The starting design was an 87-residue minibinder with three helices, set against the ribosome-associated heat shock protein Hsp15 from Bacteroidota.

Target sequence: MSESKRIDKWLWSVRIFKTRSLATEACKGGKVKLNGDPVKPARELKAGDEISFKQSIITRTVKVLAFPPSRVAAKLVAGFMDDLTPAEEYQRLKDMRELGPSVFHTGKGRPTKRNRRKLDNLF

Starting binder sequence: QPPYSSEMLKFYMKNMLRRAKRFAKEITRENYKEYFSWAMRTIDFLDGAMEYAEDNEEELKKLLKVEDKVAELAQRAYELMKEEEAQ

Co-folded model of the target and the binder:
Amino acid sequence: MSESKRIDKWLWSVRIFKTRSLATEACKGGKVKLNGDPVKPARELKAGDEISFKQSIITRTVKVLAFPPSRVAAKLVAGFMDDLTPAEEYQRLKDMRELGPSVFHTGKGRPTKRNRRKLDNLF
Amino acid sequence: QPPYSSEMLKFYMKNMLRRAKRFAKEITRENYKEYFSWAMRTIDFLDGAMEYAEDNEEELKKLLKVEDKVAELAQRAYELMKEEEAQ
Repeated sequence: MSESKRIDKWLWSVRIFKTRSLATEACKGGKVKLNGDPVKPARELKAGDEISFKQSIITRTVKVLAFPPSRVAAKLVAGFMDDLTPAEEYQRLKDMRELGPSVFHTGKGRPTKRNRRKLDNLF
Repeated sequence: QPPYSSEMLKFYMKNMLRRAKRFAKEITRENYKEYFSWAMRTIDFLDGAMEYAEDNEEELKKLLKVEDKVAELAQRAYELMKEEEAQ
């Protein structure tokens, strides 16, 4: 019971992190907040808790609904959490993805087939 | 199968991290567009690399660290773009 309610295990179980170690490191690194506060990876969750975490370029917020005994299939995740992320965060992600690549989009910006073969020159 | 070897990926990540740190120091209102484009392309590549890594924890940790640094640059560039639009 207490093991399944650890925040690091829960985050892995609902597929927010690909591995438990990554979830543990995110908690230790301050990338995960519980009800607005930094959290230790062993912190015990309860239903109704709100967890926020950085995922790539946006911050997501979810409400804990239930505690799976192990990692669940992606289609089942919605039964264990509600997505409370402000719509503005998702809009910002959309804007950055649409505008970022195109901001410097002259004949140089988009890779051609030849340029794709030289990936080591792009990064 | 990814379009690169493990050795090539390590080289790419080293360059990405070095460039992200340098670009963060150089970015200005006059030059942010190139850094924004580079940062978003780099994030797209890193997202794809994490798909190929599957559950390789060591590789995933390295990729996420690099992505975090590049994402900081992307966010800064985005803020500069929004400031320009507000004028």

All structures and binding outcomes described here came from computation, not from measurement.

The binder's second helix laid Phe36 and Met40 against the target helix around Met96 and Gly100, while binder Asp47 formed a salt bridge with target Arg97. The third helix ran past target Leu22, Lys31, Ile57 and Arg92, and the first reached the target's C-terminal end at Asp120 and Phe123. Each mutant carried one or more swaps in the binder and was compared with its parent, the best design up to that point.

The first mutant combined T42M, A74W and Q75D, and its predicted affinity was lower. In the parent, Thr42 had rested on target Phe123, Ala74 had grazed target Met96, and Gln75 had hydrogen-bonded to target Arg92. The mutant could not be placed reliably, so its contacts offered no way to apportion the loss.

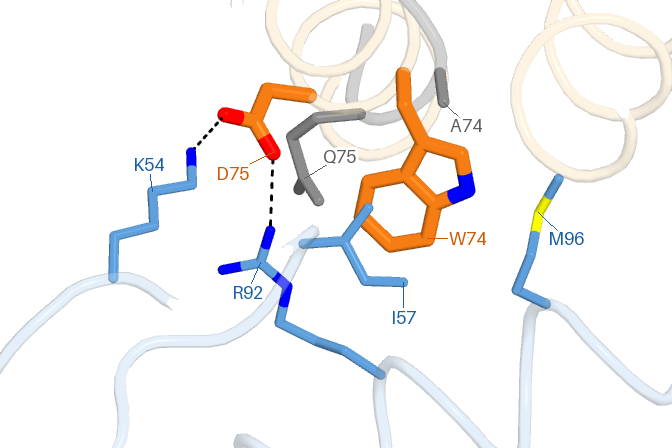
Q75D and A74W near target Lys54, Ile57, Arg92 and Met96, with old side chains in gray, new ones in orange and target residues in blue. These views use one predicted model apiece and draw its polar contacts as dashes; some don't hold up in repeat predictions, and the text doesn't count them.

Together, M16Y, E34V and S37D were strongly disfavored by the calculation. Binder Met16 had lain against target Phe123, and binder Glu34 and Ser37 against target Phe104. No dependable binding mode remained. A carboxylate at position 37 may have been costly beside a nonpolar surface, though the other swaps could also have mattered.

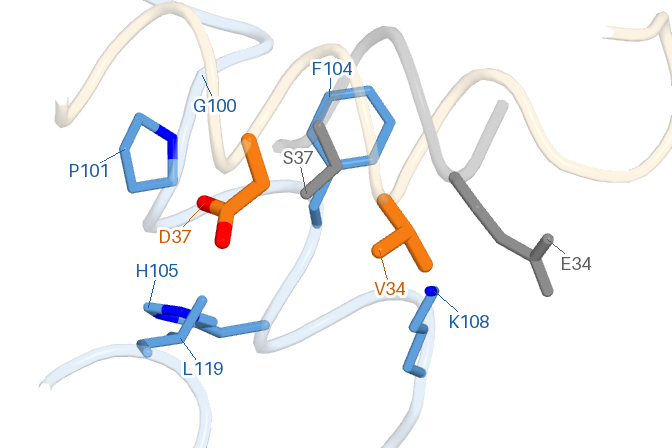
S37D and E34V with target Gly100, Pro101, Phe104 and His105.

S37G left predicted affinity about the same. The serine had leaned on target Phe104, whereas glycine only brushed that ring and target Gly100. The serine side chain apparently contributed little, and the parent was retained.

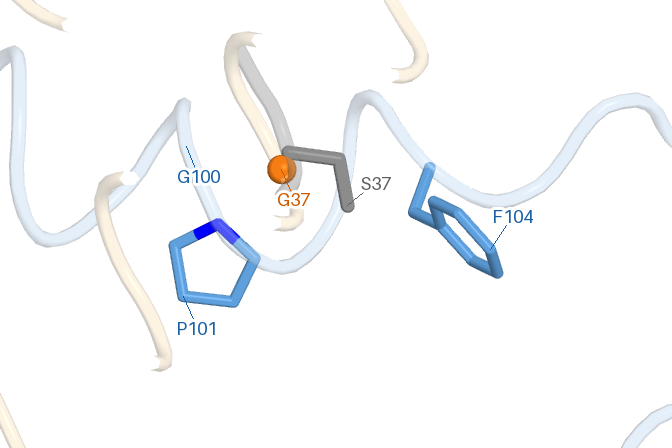
S37G beside target Gly100, Pro101 and Phe104.

D47E was expected to enhance affinity. Glutamate kept the salt bridge to target Arg97 and added a hydrogen bond to target Ser56, probably because its extra methylene let the same charge reach both partners. Elsewhere, binder Ser37 gained a hydrogen bond to the backbone of target Pro101. This mutant became the parent.

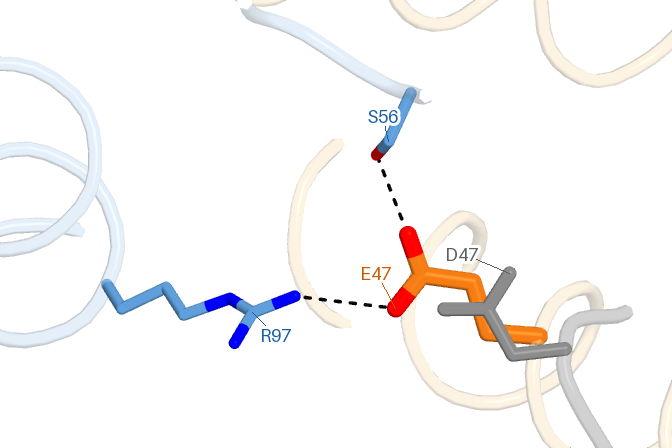
D47E with target Ser56 and Arg97.

With A74M, the design was expected to be a much weaker binder. Alanine had made only glancing contact with target Met96, and the methionine mutant had no trustworthy pose. A light contact need not mean spare room: the longer side chain may have crowded the interface.

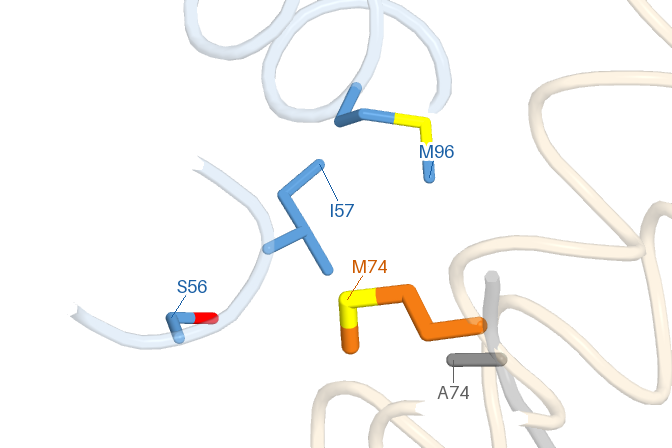
A74M near target Ser56, Ile57 and Met96.

Predicted affinity was far lower for M40Q. The methionine had nestled against target Met96, Arg97 and Gly100, and with glutamine the binder's placement became uncertain. The two side chains are similar in length, which suggests that the trouble lay in burying a polar amide where a nonpolar thioether had been.

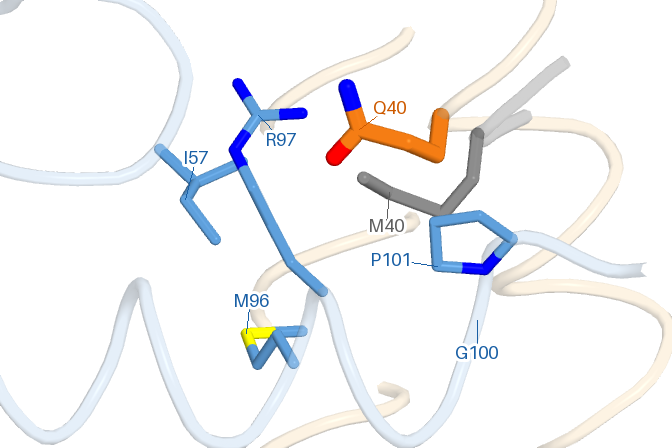
M40Q among target Ile57, Met96, Arg97, Gly100 and Pro101.

The calculation favored G48E, which was carried forward. Neither residue made a lasting target contact, and binder Thr42 lost its packing on target Phe123, so the contacts did not explain the gain. Glutamate suits a helix better than glycine does, and its charge might also have helped at a distance from this lysine- and arginine-rich target.

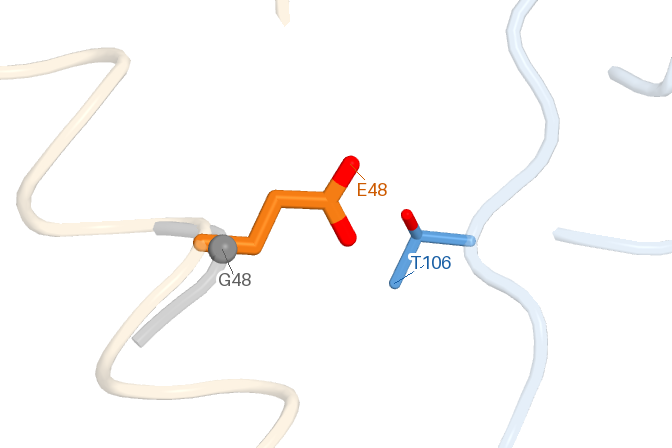
G48E with target Thr106.

A mutant carrying S37T, M40I and E48G had much lower predicted affinity. Binder position 37 traded packing on target Pro101 for faint contact with target Leu99 and Gly100. Isoleucine at 40 still met target Met96 and Arg97 but no longer Ile57 or Gly100, and binder Glu67 lost a hydrogen bond to target Ser56. Two beta-branched residues and a glycine may together have unsettled the second helix.

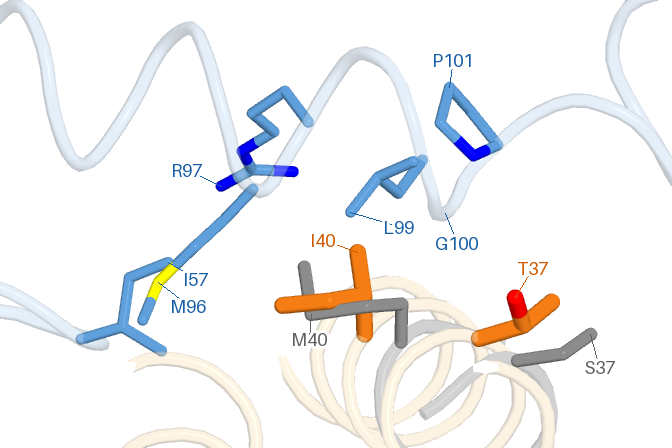
M40I and S37T with target Ile57, Met96, Arg97, Leu99, Gly100 and Pro101.

E48L was expected to reduce affinity. Leucine reached target Phe104, where glutamate had lacked a regular partner, and binder Lys61 gained a salt bridge with target Glu25, so the added contacts ran counter to the outcome. Since leucine also suits helices, glutamate's advantage probably involved more than helix stability.

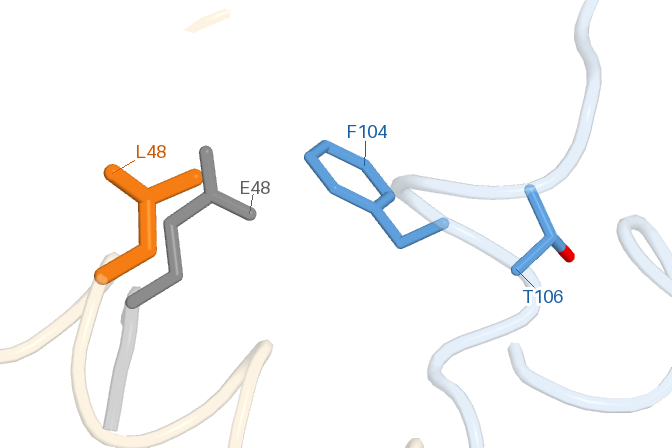
E48L near target Phe104 and Thr106.

The combination of R41W, E47T and Y78H was heavily disfavored. Unlike the arginine, tryptophan spread over target Gly100, Pro101, Val103 and Leu122. However, threonine gave up the links to target Ser56 and Arg97, and histidine kept the tyrosine's packing but not its hydrogen bond to target Asp95. The binder shifted, gaining contacts at target Pro111, Arg116 and Asp120 while losing hydrogen bonds to target Lys18 and Thr19. The new contacts apparently did not repay the losses.

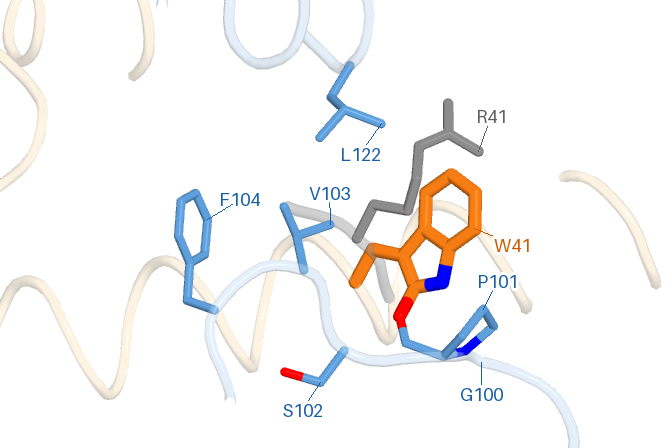
R41W with target Gly100, Pro101, Val103, Phe104 and Leu122.

S37R lowered predicted affinity. Serine had sat against target Pro101 in this parent, while arginine merely skimmed target Gly100, Pro101 and Ser102. Although binder Tyr12 gained a hydrogen bond to target Asp120, a long cationic side chain seemed poorly suited to position 37.

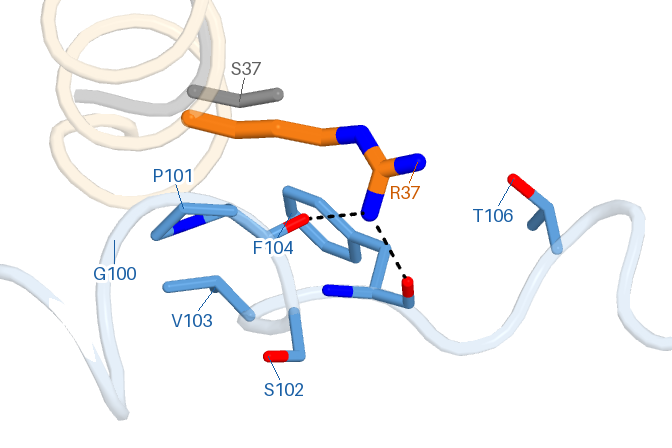
S37R beside target Gly100, Pro101, Ser102 and Phe104.

The calculation was essentially indifferent to K33G. Lysine had no persistent target contact in the parent, and glycine only just reached target Phe104, consistent with a peripheral position. The swap was not kept.

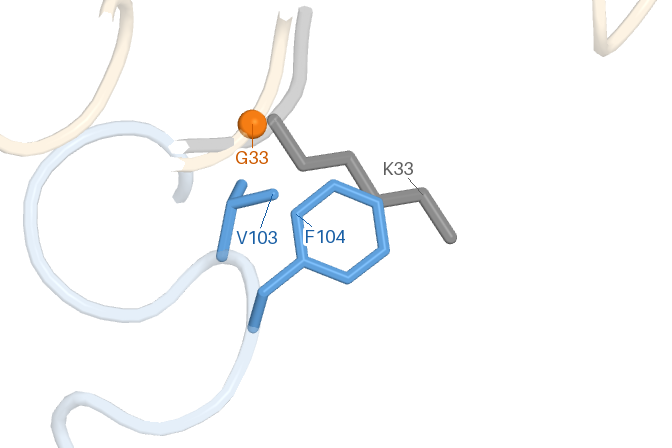
K33G near target Val103 and Phe104.

F36H, M40I and E47D in combination were expected to give a far weaker binder. The parent's Phe36 and Met40 had together covered target Ile57, Met96, Arg97, Leu99 and Gly100, and its Glu47 had linked target Ser56 and Arg97. No credible pose emerged with all three altered, and their separate effects could not be distinguished.

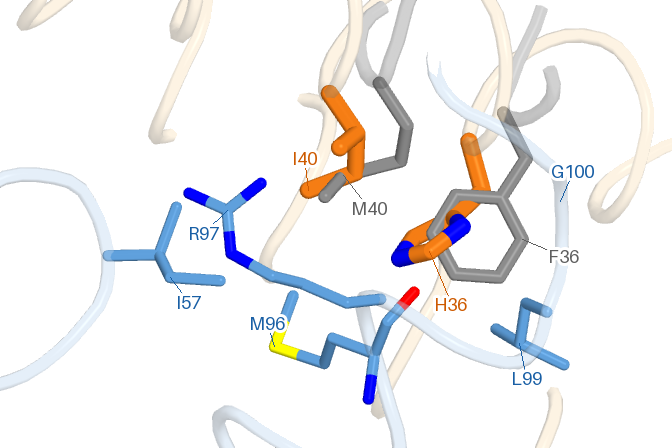
M40I and F36H with target Ile57, Met96, Arg97, Leu99 and Gly100.

E48Q was disfavored by the calculation. Glutamine settled on target Phe104, and binder Tyr12, Thr42 and Glu57 picked up contacts, none of which accounted for the decline. Glutamine is nearly glutamate's shape without its charge. Taken with the glycine and leucine results, this pointed to negative charge as the useful property at binder position 48.

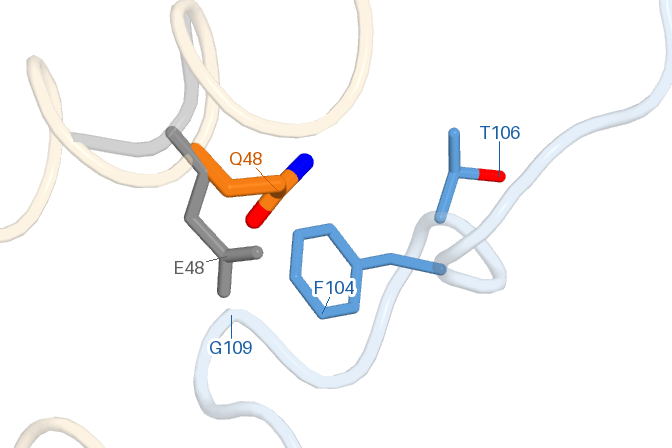
E48Q near target Phe104, Thr106 and Gly109.

F36Y was expected to reduce affinity sharply. Tyrosine preserved the packing on target Met96, Leu99 and Gly100 and even hydrogen-bonded to the Met96 backbone, so no lost contact explained the result. Perhaps the hydroxyl cost more to strip of water and accommodate than its bond returned.

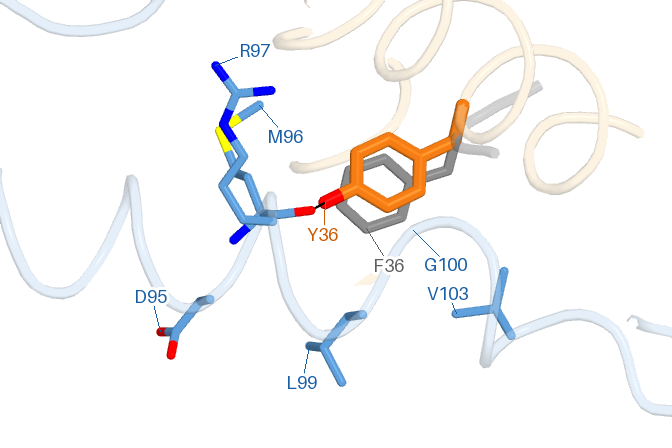
F36Y with target Asp95, Met96, Leu99, Gly100 and Val103.

For the mutant with N15M, D68A and A74V, predicted affinity fell steeply. Marginal contacts became firmer, with methionine on target Phe123 and valine on target Ile57 and Met96, and binder Ser37 and Ile43 also gained contacts. Against that, alanine at 68 removed the salt bridge to target Lys31, and binder Lys61 lost its hydrogen bond to target Ser21. Either these polar losses or the added bulk at 74 could have been responsible.

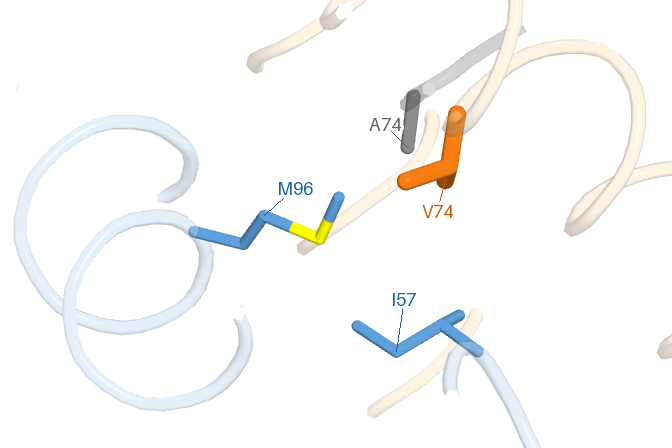
A74V beside target Ile57 and Met96.

The E54Y mutant was expected to be a weaker binder. This binder loop position went from grazing target Lys18 to grazing target Thr19 and Ser21. Binder Glu51 gained a salt bridge to target Lys18, but binder Met50 lost its backbone hydrogen bond to that lysine, and binder Glu57 its packing on target Thr19. The ring seemed to disturb its neighbors without finding a seat of its own.

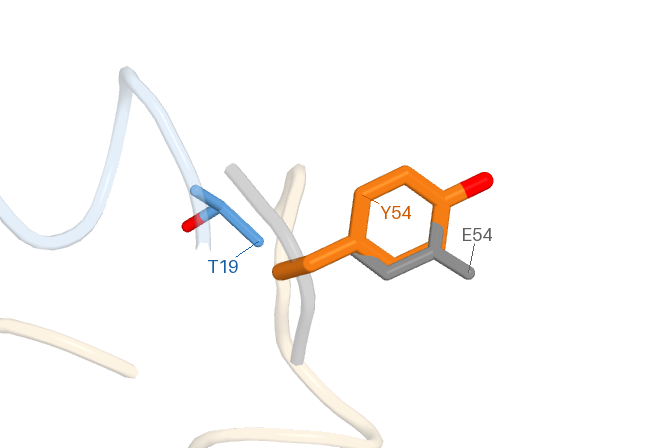
E54Y near target Thr19, with the parent laid onto the mutant's pose.

The calculation strongly disfavored K33V, D44W and E47Y as a set. Binder Lys33 had lacked a stable partner, but binder Asp44 and Glu47 had both paired with target Arg97, and the latter also with target Ser56. The mutant's binding mode was unresolved, plausibly because bulky aromatics had replaced the acids that met the arginine's charge.

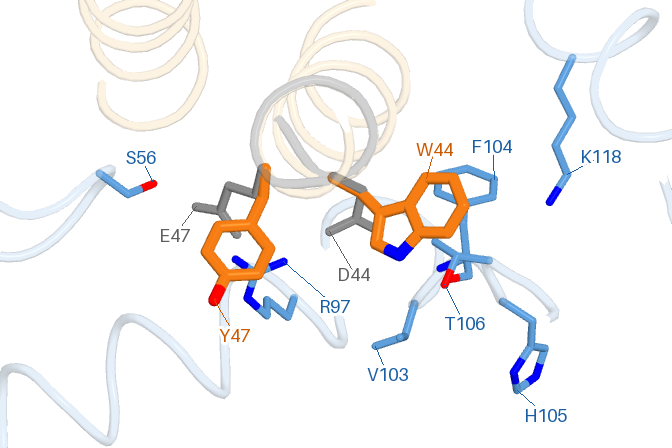
D44W and E47Y with target Ser56, Arg97, Val103 and Phe104, the mutant laid onto the parent's pose.

With P3E, S37G and Q75I, predicted affinity was higher, and all three swaps were kept. Isoleucine exchanged glutamine's hydrogen bond to target Arg92 for nonpolar packing on target Ile57. Glutamate at 3 came just within reach of target Arg116, where proline had made no regular contact, and glycine at 37 left target Pro101 for light contact with Gly100 and Phe104. Binder Asp68 and Ala71 also gained packing on target Lys31 and Ser56, respectively. S37G alone had been neutral in an earlier parent, hinting that the gain came from the other swaps, but neither was tried separately.

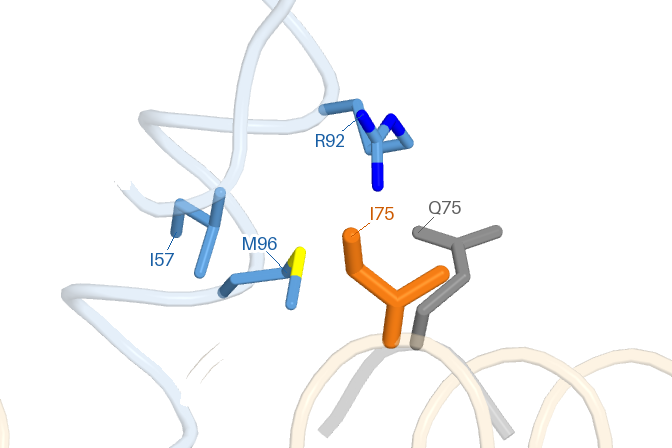
Q75I with target Ile57, Arg92 and Met96.

That mutant was the best design overall. It carried P3E, S37G, D47E, G48E and Q75I, its interface was modelled with confidence, and its predicted affinity was far higher than that of the starting design.

Final binder sequence: QPEYSSEMLKFYMKNMLRRAKRFAKEITRENYKEYFGWAMRTIDFLEEAMEYAEDNEEELKKLLKVEDKVAELAIRAYELMKEEEAQ

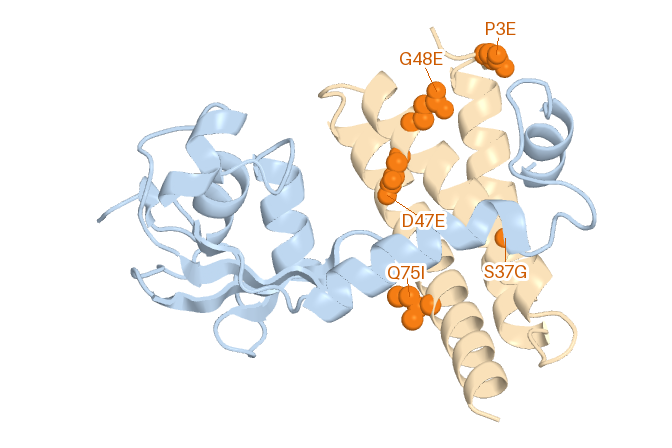
The whole final complex, with the target in pale blue, the binder in pale orange and the side chains that differ from the start as orange spheres.

Against Hsp15, the predictions favored a nonpolar center on the target helix from Met96 to Gly100, supplied by binder Phe36 and Met40. Around it, binder Ala71 and Ile75 covered target Ile57, and binder Tyr78 and Met81 met target Met96 and Leu99. Farther out, binder Leu60 and Leu64 lay on target Leu22, and binder Tyr12, Met16, Trp38 and Phe45 gathered around target Leu122 and Phe123, although these contacts were not tested individually. The predictions also favored acidic binder residues: glutamate at 47 to reach target Arg97, and glutamate at 48 even without a direct partner. Binder Asp68 opposite target Lys31 fitted that pattern, on less direct evidence.

Small side chains were preferred at two binder positions, serine or glycine at 37 and alanine at 74. The changes to avoid, by these predictions, were added bulk at those sites, polar groups at 36 or 40, tyrosine at 54, and loss of the negative charge at 48 and probably 47, even when the replacement brought new contacts.